# Nanobody mutations against a Rap1a domain protein

The target was a Rap1a immunity protein domain-containing protein from Acetobacteraceae, possibly represented here by a single domain.

Target sequence: MKIARLLALGCVLAAGLPATHASAQRVSRMTGEQLGTLCTKPAGTGICDSYISGVADAGALDHLFVRNAEKDAKDVAAFCITPETPTADMRTKVVGWMKAHREGLSRPAGEVVFTALHESYPCGGGK

Starting nanobody (VHH): QVQLQESGGGLVQPGGSLRLSCAASGFTFGDDWMYWVRQAPEKGLEWVSVINLDGGTKYYADSVKGRFTVSRDNAKNTLYLQMNSLKPEDAAQYYCAKDDDDGGIFTFDVRGQGTQVTVSS

Backbone model:
Amino acid sequence: MKIARLLALGCVLAAGLPATHASAQRVSRMTGEQLGTLCTKPAGTGICDSYISGVADAGALDHLFVRNAEKDAKDVAAFCITPETPTADMRTKVVGWMKAHREGLSRPAGEVVFTALHESYPCGGGK
Amino acid sequence: QVQLQESGGGLVQPGGSLRLSCAASGFTFGDDWMYWVRQAPEKGLEWVSVINLDGGTKYYADSVKGRFTVSRDNAKNTLYLQMNSLKPEDAAQYYCAKDDDDGGIFTFDVRGQGTQVTVSS
């Protein structure tokens, strides 16, 4: 009887360690506090409005892209802002949200603005 | 020159109501976001509410949502806080406030002397 010792030099299966939480996407380097300071000064209003409008546009375009190009009719918009909404109205809502959530303003400005728009312009049922 | 004068505080039983007023002078009242803040004994200043220039946008601390209503009358240069369903934890000195014109972020730097709200059980 031949004893075959198979040396199982095991493939160490790299058991999938839980991925460490690392951001793979760019987020704003500017904080919500820095944006908020610009939004409350006359000289900063143009930058403030441009930033907020950019976030609003990106959210709307992302939803449109997912629904139409990805054919996902069940996708729900993160916020529902009508085309008639003045930029000043969006600035008022974002600034008001910031004033009410002062503890969260150390986060990236994009996160702060997105959250403020999400809470200020909810998508209520079907209309 | 900026002056803020709070009034309407007092003693009330739990579940009761009070209406605070803040008379403003020395600035263009309608150009500023206005706040209510409060301070209980041995505690820091706590934000209660904020209202925008025309009163169209209002926010409340979670602890007072549904019970308190902020309003303003720009023709009278007056800020109001309607407080309903008062609880013992609402007992504090209440201040109206605004941010400094050249201040950075949201400091409550300009406020009145306050009005005392006491809720006895």
């Amino acid at each position: 009887m031949k004893i075959a010792r198979l040396l199982a030099l095991g493939c160490v299966l790299a058991a999938g360690l839980p991925a460490t939480h690392a951001s793979a996407q760019r987020v704003s380097r500017m904080t919500g506090e820095q944006l908020g300071t610009l939004c409350t000064k006359p000289a900063g209003t143009g930058i403030c409005d441009s930033y907020i409008s950019g976030v609003a546009d990106a959210g709307a375009l992302d939803h449109l892209f997912v629904r139409n190009a990805e054919k996902d009719a069940k996708d729900v918009a993160a916020f529902c802002i009508t085309p008639e909404t003045p930029t000043a109205d969006m600035r008022t809502k974002v600034v008001g949200w910031m004033k009410a959530h002062r503890e969260g303003l150390s986060r990236p400005a994009g996160e702060v603005v997105f959250t403020a728009l999400h809470e200020s312009y909810p998508c209520g049922g079907g209309k | 020159q900026v002056q803020l004068q709070e009034s309407g505080g007092g003693l009330v039983q739990p579940g009761g109501s009070l209406r605070l007023s803040c008379a403003a002078s020395g600035f263009t009242f309608g150009d500023d976001w206005m706040y209510w803040v409060r301070q209980a004994p041995e505690k820091g200043l706590e934000w209660v509410s904020v209202i925008n220039l025309d009163g169209g946008t209002k926010y409340y601390a979670d602890s007072v949502k549904g019970r308190f209503t902020v309003s303003r009358d720009n023709a009278k240069n007056t800020l109001y806080l309607q407080m309903n369903s008062l609880k013992p934890e609402d007992a504090a000195q209440y201040y109206c406030a605004k941010d400094d014109d050249d201040g950075g972020i949201f400091t409550f730097d300009v406020r009145g002397q306050g009005t005392q709200v006491t809720v006895s059980s």

The site was mostly helical. It joined target Glu33, Gly36, Thr37, Thr40 and the loop residue Lys41 with a stretch from Thr92 to Leu105, which included the basic Lys99 and Arg102. Numbering is sequential along each chain and follows no antibody scheme.

All structures and binding outcomes described here were computed, not measured. Each mutant was made from the best design so far and compared with it.

## Y35L+N52R

Variant Y35L+N52R behaved in the prediction as a severely compromised binder and was dropped. Binder Tyr35, in CDR1, had lain against target Lys99 and hydrogen-bonded to it, while binder Asn52 had only grazed target Thr92. The mutant could not be placed reliably. Leucine lacks the bonding hydroxyl and arginine adds positive charge near a basic surface, so either may have been responsible.

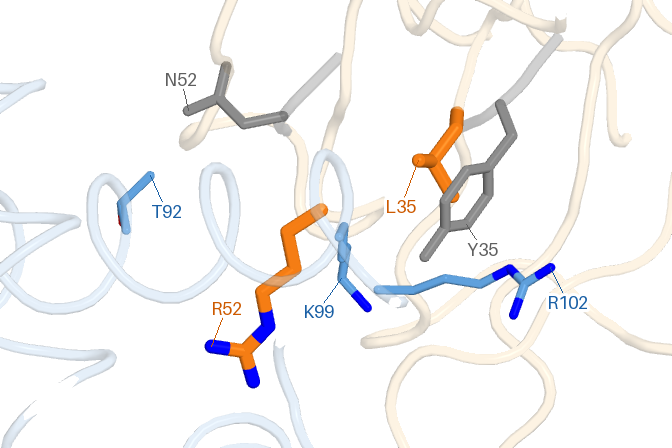
Y35L+N52R is shown with old side chains in gray, new ones in orange, and target Thr92, Lys99 and Arg102 in blue. The close-ups each come from a single predicted structure, whose polar contacts are dashed; the description keeps to bonds found in a majority of the models.

## Y59L+F106D

Had Y59L+F106D been adopted, the target would have been held far more weakly, according to the prediction. Binder Tyr59 had covered target Gly96, Trp97 and Ala100 and hydrogen-bonded to the Lys93 backbone. Binder Phe106, in CDR3, had nestled among target Gly36, Met98, Lys99, Arg102 and Leu105. No dependable complex emerged. Burying aspartate against these largely nonpolar surfaces was probably costly, although losing the tyrosine may also have mattered.

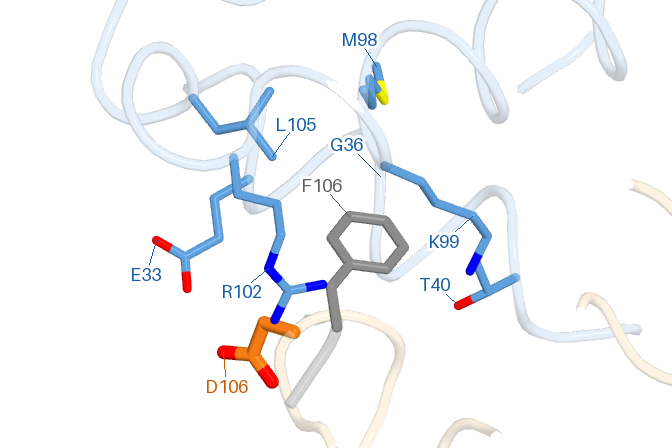
F106D is laid onto the earlier pose beside target Gly36, Met98, Lys99, Arg102 and Leu105.

## Y59I+F106D

In the model, Y59I+F106D appeared to leave the nanobody far worse at binding, so the starting design stayed. Again there was no trustworthy pose. Isoleucine, like leucine, could not supply the hydrogen bond to target Lys93, but because both mutants carried F106D, the tolerance of binder position 59 remained unknown.

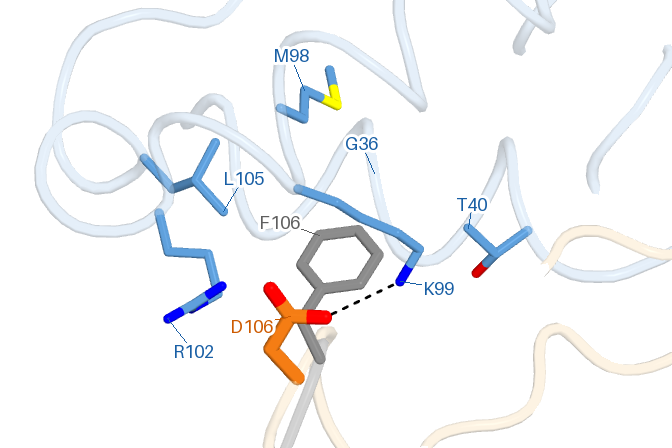
F106D is shown with target Gly36, Thr40, Met98, Lys99, Arg102 and Leu105.

## T57V+F106I

Once T57V+F106I was introduced, the nanobody became a tighter predicted binder, and both mutations were carried forward. In CDR2, binder Thr57 had scarcely reached target Thr92 and Lys93, whereas valine, with a methyl replacing the hydroxyl, packed against both.

Binder Ile106 retained contact with target Lys99 and Arg102 but gave up the rest of the phenylalanine's footprint. Binder Ile105 now reached target Met98, and binder Tyr59 lost its hydrogen bond. The gain may have come from better CDR2 packing, from room made for Ile105, or from both.

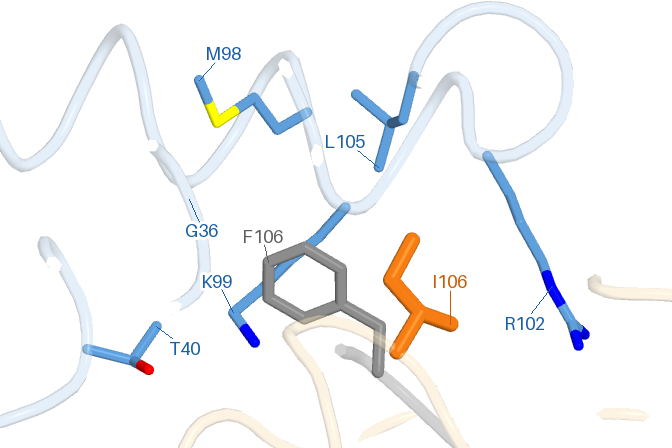
F106I is shown among target Gly36, Met98, Lys99, Arg102 and Leu105.

## D101P+G103K

The D101P+G103K mutant was predicted to be better able to bind and became the best design so far. Binder Asp101 had made a backbone hydrogen bond to target Lys41; proline bonded through the backbone to target Thr40 instead and also rested against it. Binder Gly103 had brushed target Thr37 and Lys41, and its lysine replacement found no lasting partner. Proline may have stiffened CDR3 in a useful shape, while the contacts offered no explanation for any benefit from lysine.

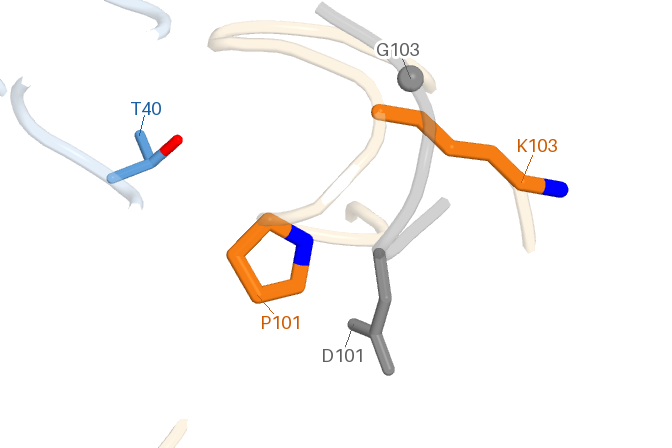
D101P+G103K is shown with target Thr40.

## W33Q+P101S

For W33Q+P101S, predicted affinity went sharply down, and the mutant was set aside. Binder Trp33 had spread its ring across target Thr92, Val95, Gly96 and Lys99, and binder Pro101 had met target Thr40. No reliable pose remained. A helix is shallow at a glycine and can receive a flat ring, which glutamine would imitate poorly. Serine may also have loosened CDR3.

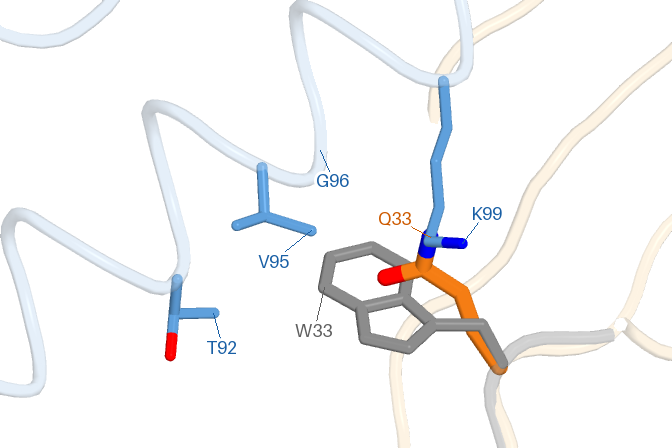
W33Q is laid onto the earlier pose against target Thr92, Val95, Gly96 and Lys99.

## Y35D+I106W

Variant Y35D+I106W behaved as a poorer binder in the model and was not kept. Binder position 35 exchanged its packing and hydrogen bond with target Lys99 for a salt bridge to Arg102. Binder Trp106 lay against target Glu33 and Leu105, leaving the isoleucine's partners, Lys99 and Arg102. The backbone hydrogen bond of binder Ile105 also moved from target Lys99 to Arg102. The new salt bridge apparently did not repay this retreat from the lysine.

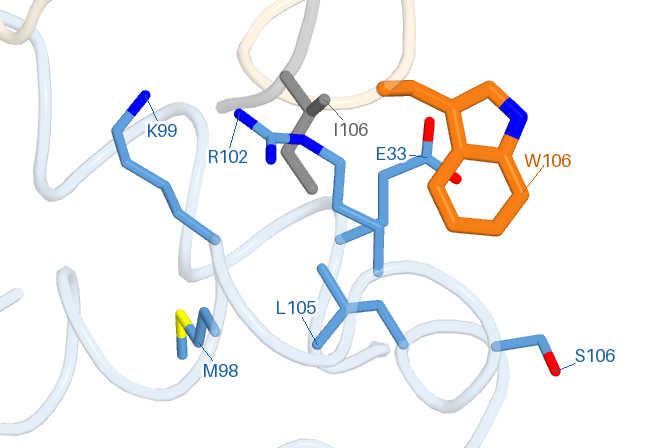
I106W is shown with target Glu33, Lys99, Arg102 and Leu105.

## I105V+F108M

With I105V+F108M, the target was expected to be held about equally tightly, and the best design so far stood. Binder Ile105 had contacted target Glu33, Gly36, Thr40, Met98 and Lys99; the shorter valine kept only Gly36 and Thr40. Binder Met108 settled against target Arg102, which phenylalanine had hardly reached. A loss and a gain may have cancelled, or neither mattered much.

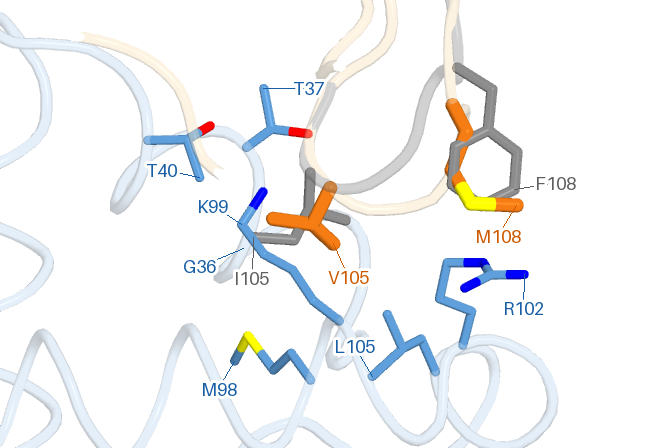
I105V+F108M is shown with target Gly36, Thr40, Met98, Lys99 and Arg102.

## W33D+G104S

In the model, W33D+G104S appeared to leave the nanobody worse at binding, and it was discarded. Binder Asp33 offered a hydrogen bond to target Thr92 in place of the tryptophan's broad packing. Binder Ser104 hydrogen-bonded to target Glu33, whereas glycine had skimmed target Thr37 and Thr40.

The nanobody also seemed to shift. Its framework residues Leu45 and Trp47 gained contacts, but its Tyr35 lost the hydrogen bond to target Lys99, its Val50 left that lysine, and its Tyr59 left target Ala100. The added polar bonds were evidently a poor substitute for the original fit.

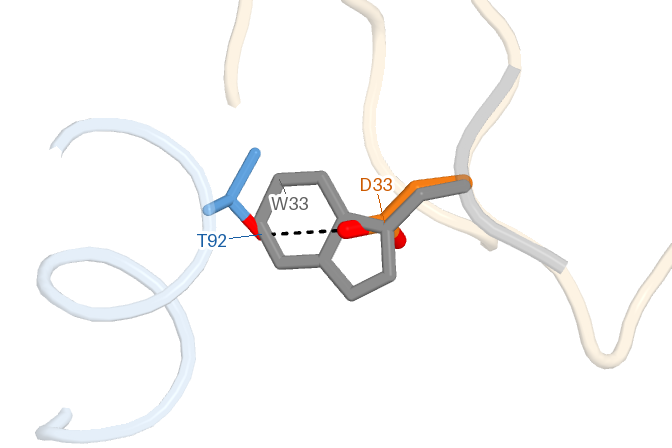
W33D is shown near target Thr92, with the old binder laid onto the new pose.

## P101T+I106Y

Once P101T+I106Y was introduced, the nanobody became a weaker predicted binder, so neither mutation was retained. Binder Thr101 still touched target Thr40 but lacked the backbone hydrogen bond. Binder Tyr106 kept target Lys99 and Arg102 and added Leu105. Losing proline's restraint or crowding the loop with a ring could have outweighed that extra contact.

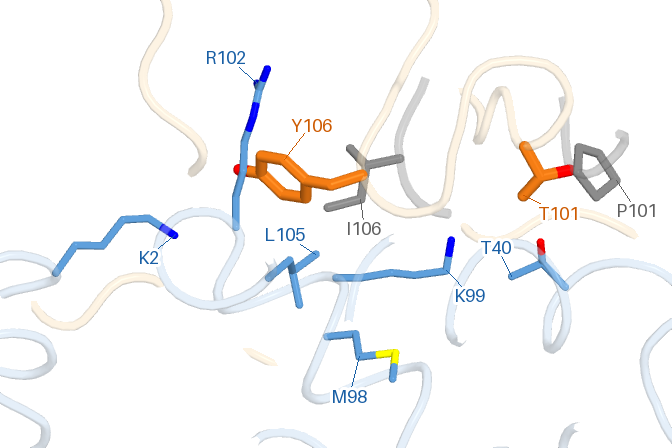
P101T+I106Y is shown with target Thr40, Lys99, Arg102 and Leu105.

## D99W+G104H

The D99W+G104H mutant was predicted to be much less able to bind and went no further. Binder Asp99 had formed a salt bridge with target Lys99, and binder Gly104 had sat lightly by target Thr37 and Thr40. The mutant's placement was uncertain. It removed the lysine's charge partner and added bulk at both positions, either of which could have disrupted CDR3.

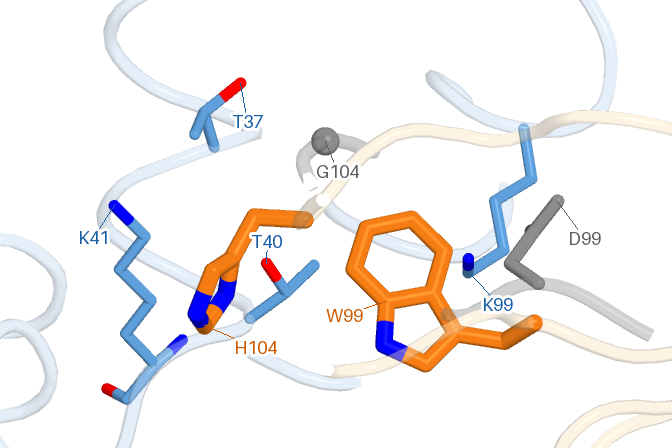
D99W+G104H is laid onto the earlier pose with target Thr37, Thr40, Lys41 and Lys99.

## I105P+I106F

For I105P+I106F, computed affinity fell steeply, and the mutant was rejected. Binder Pro105 kept the backbone hydrogen bond to target Lys99, but its packing shrank to Thr40. Binder Phe106 reclaimed its original patch, including target Gly36 and Met98, and binder Tyr59 regained its hydrogen bond. These recoveries apparently could not make up for losing Ile105, and proline may also have strained the loop.

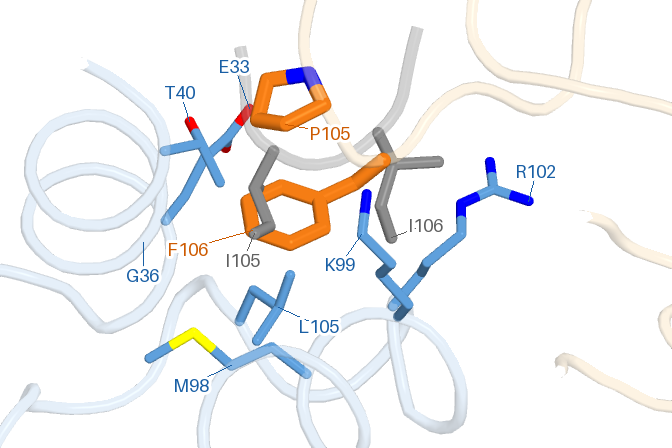
I105P+I106F is shown with target Gly36, Thr40, Met98, Lys99 and Arg102.

## W33V+I105H

Variant W33V+I105H behaved as a badly weakened binder in the prediction and was abandoned. No credible pose was found. Valine was probably too small to replace binder Trp33 over target Gly96, and histidine brought polarity to where binder Ile105 had met target Gly36 and Met98. Their effects could not be separated.

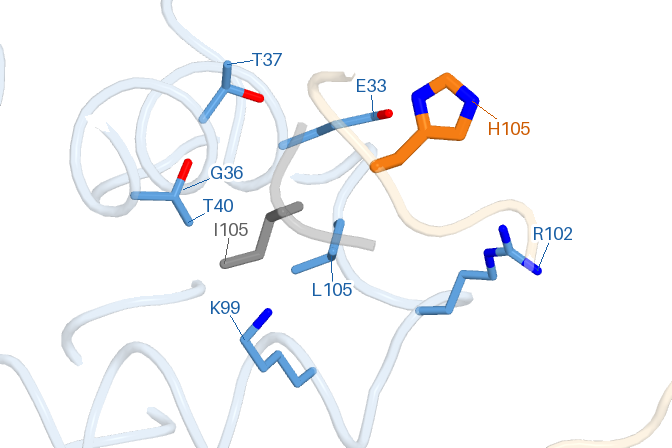
I105H is laid onto the earlier pose near target Glu33, Gly36, Thr40 and Lys99.

## I105F+F108Y

With I105F+F108Y, the target was expected to be held more tightly, and this became the best design so far. Binder Phe105 gave up target Glu33 but added Thr37, Val95 and Leu105, while keeping Gly36, Thr40, Met98 and Lys99, along with the backbone bond to that lysine. Binder Ile106 gained a backbone hydrogen bond to target Arg102. Binder Tyr108, like its predecessor, only grazed that arginine. The ring bridging both helical stretches was therefore the likelier cause, although it was never tested alone.

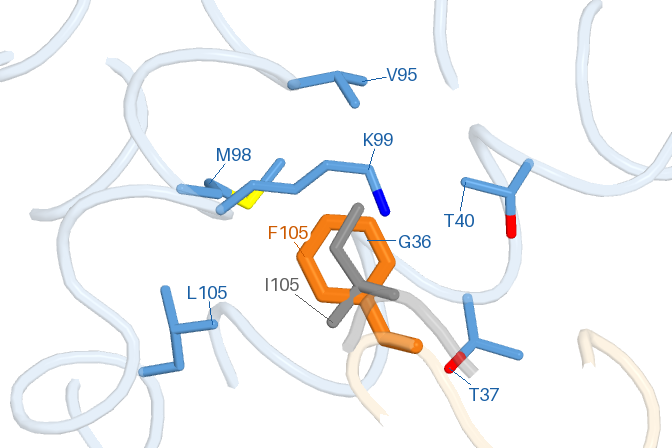
I105F is shown among target Gly36, Thr37, Thr40, Val95, Met98, Lys99 and Leu105.

## F105I+I106F

In the model, F105I+I106F appeared to leave the nanobody far worse at binding, and the swap was not kept. Binder Ile105 lost the ring's packing against target Val95, Met98, Lys99 and Leu105. Binder Phe106 covered much of that surface, though not target Val95. Binder Tyr59 recovered its hydrogen bond and binder Tyr108 closed on target Arg102, but binder Tyr35 lost its bond to target Lys99. With composition unchanged, the ring's position along the loop seemed decisive.

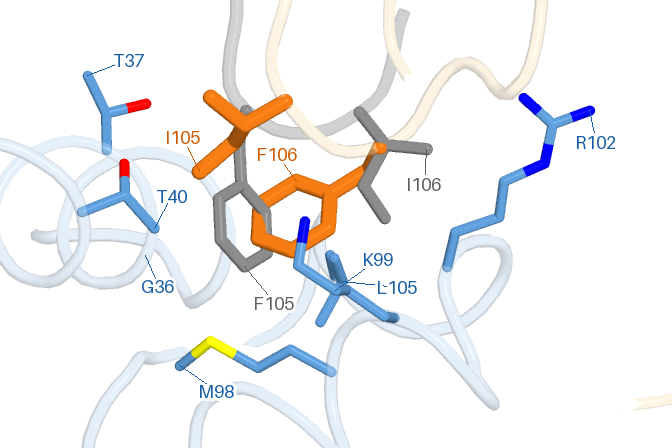
F105I+I106F is shown with target Gly36, Thr40, Met98, Lys99, Arg102 and Leu105.

## The design with T57V+D101P+G103K+I105F+F106I+F108Y

The best design overall carried these mutations. It was predicted to bind far better than the starting nanobody, with a confidently modelled interface.

Final sequence: QVQLQESGGGLVQPGGSLRLSCAASGFTFGDDWMYWVRQAPEKGLEWVSVINLDGGVKYYADSVKGRFTVSRDNAKNTLYLQMNSLKPEDAAQYYCAKDDPDKGFITYDVRGQGTQVTVSS

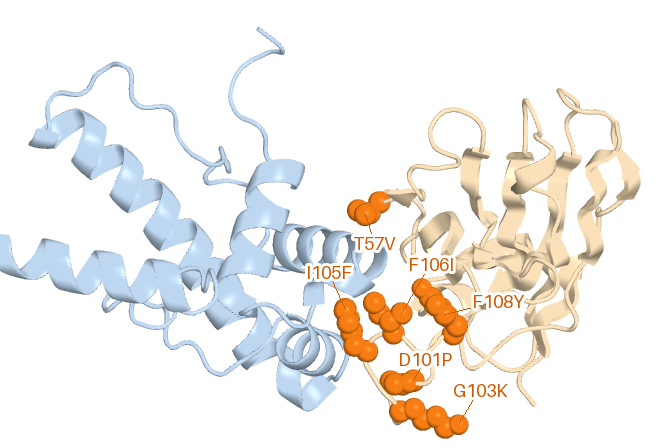
The whole final complex is shown with the target in pale blue, the binder in pale orange and side chains that differ from the start as orange spheres.

## What the target wanted from a binder

The predictions favored enclosing target Lys99, with binder Asp99 pairing with its charge, Tyr35 hydrogen-bonding to it, and Trp33, Val50, Phe105 and Ile106 packing around it. They also favored broad rings over target Gly96, supplied by binder Trp33 and Tyr59, with binder Trp47 on target Ala100 and a small nonpolar Val57 on target Thr92.

In CDR3, the preferred arrangement was an aromatic residue at 105 spanning both helical stretches, followed by a smaller aliphatic residue at 106 beside target Arg102. Binder Pro101 plausibly shaped the loop, while Lys103 and Tyr108 had no clear role.

The predictions disfavored mutants that shrank binder Trp33, removed the polar partners of target Lys99, put proline or histidine at binder position 105, or introduced aspartate or a ring at 106. New hydrogen bonds did not rescue mutants that disturbed this core. Because mutations always came in pairs, each preference for an individual position remained an inference.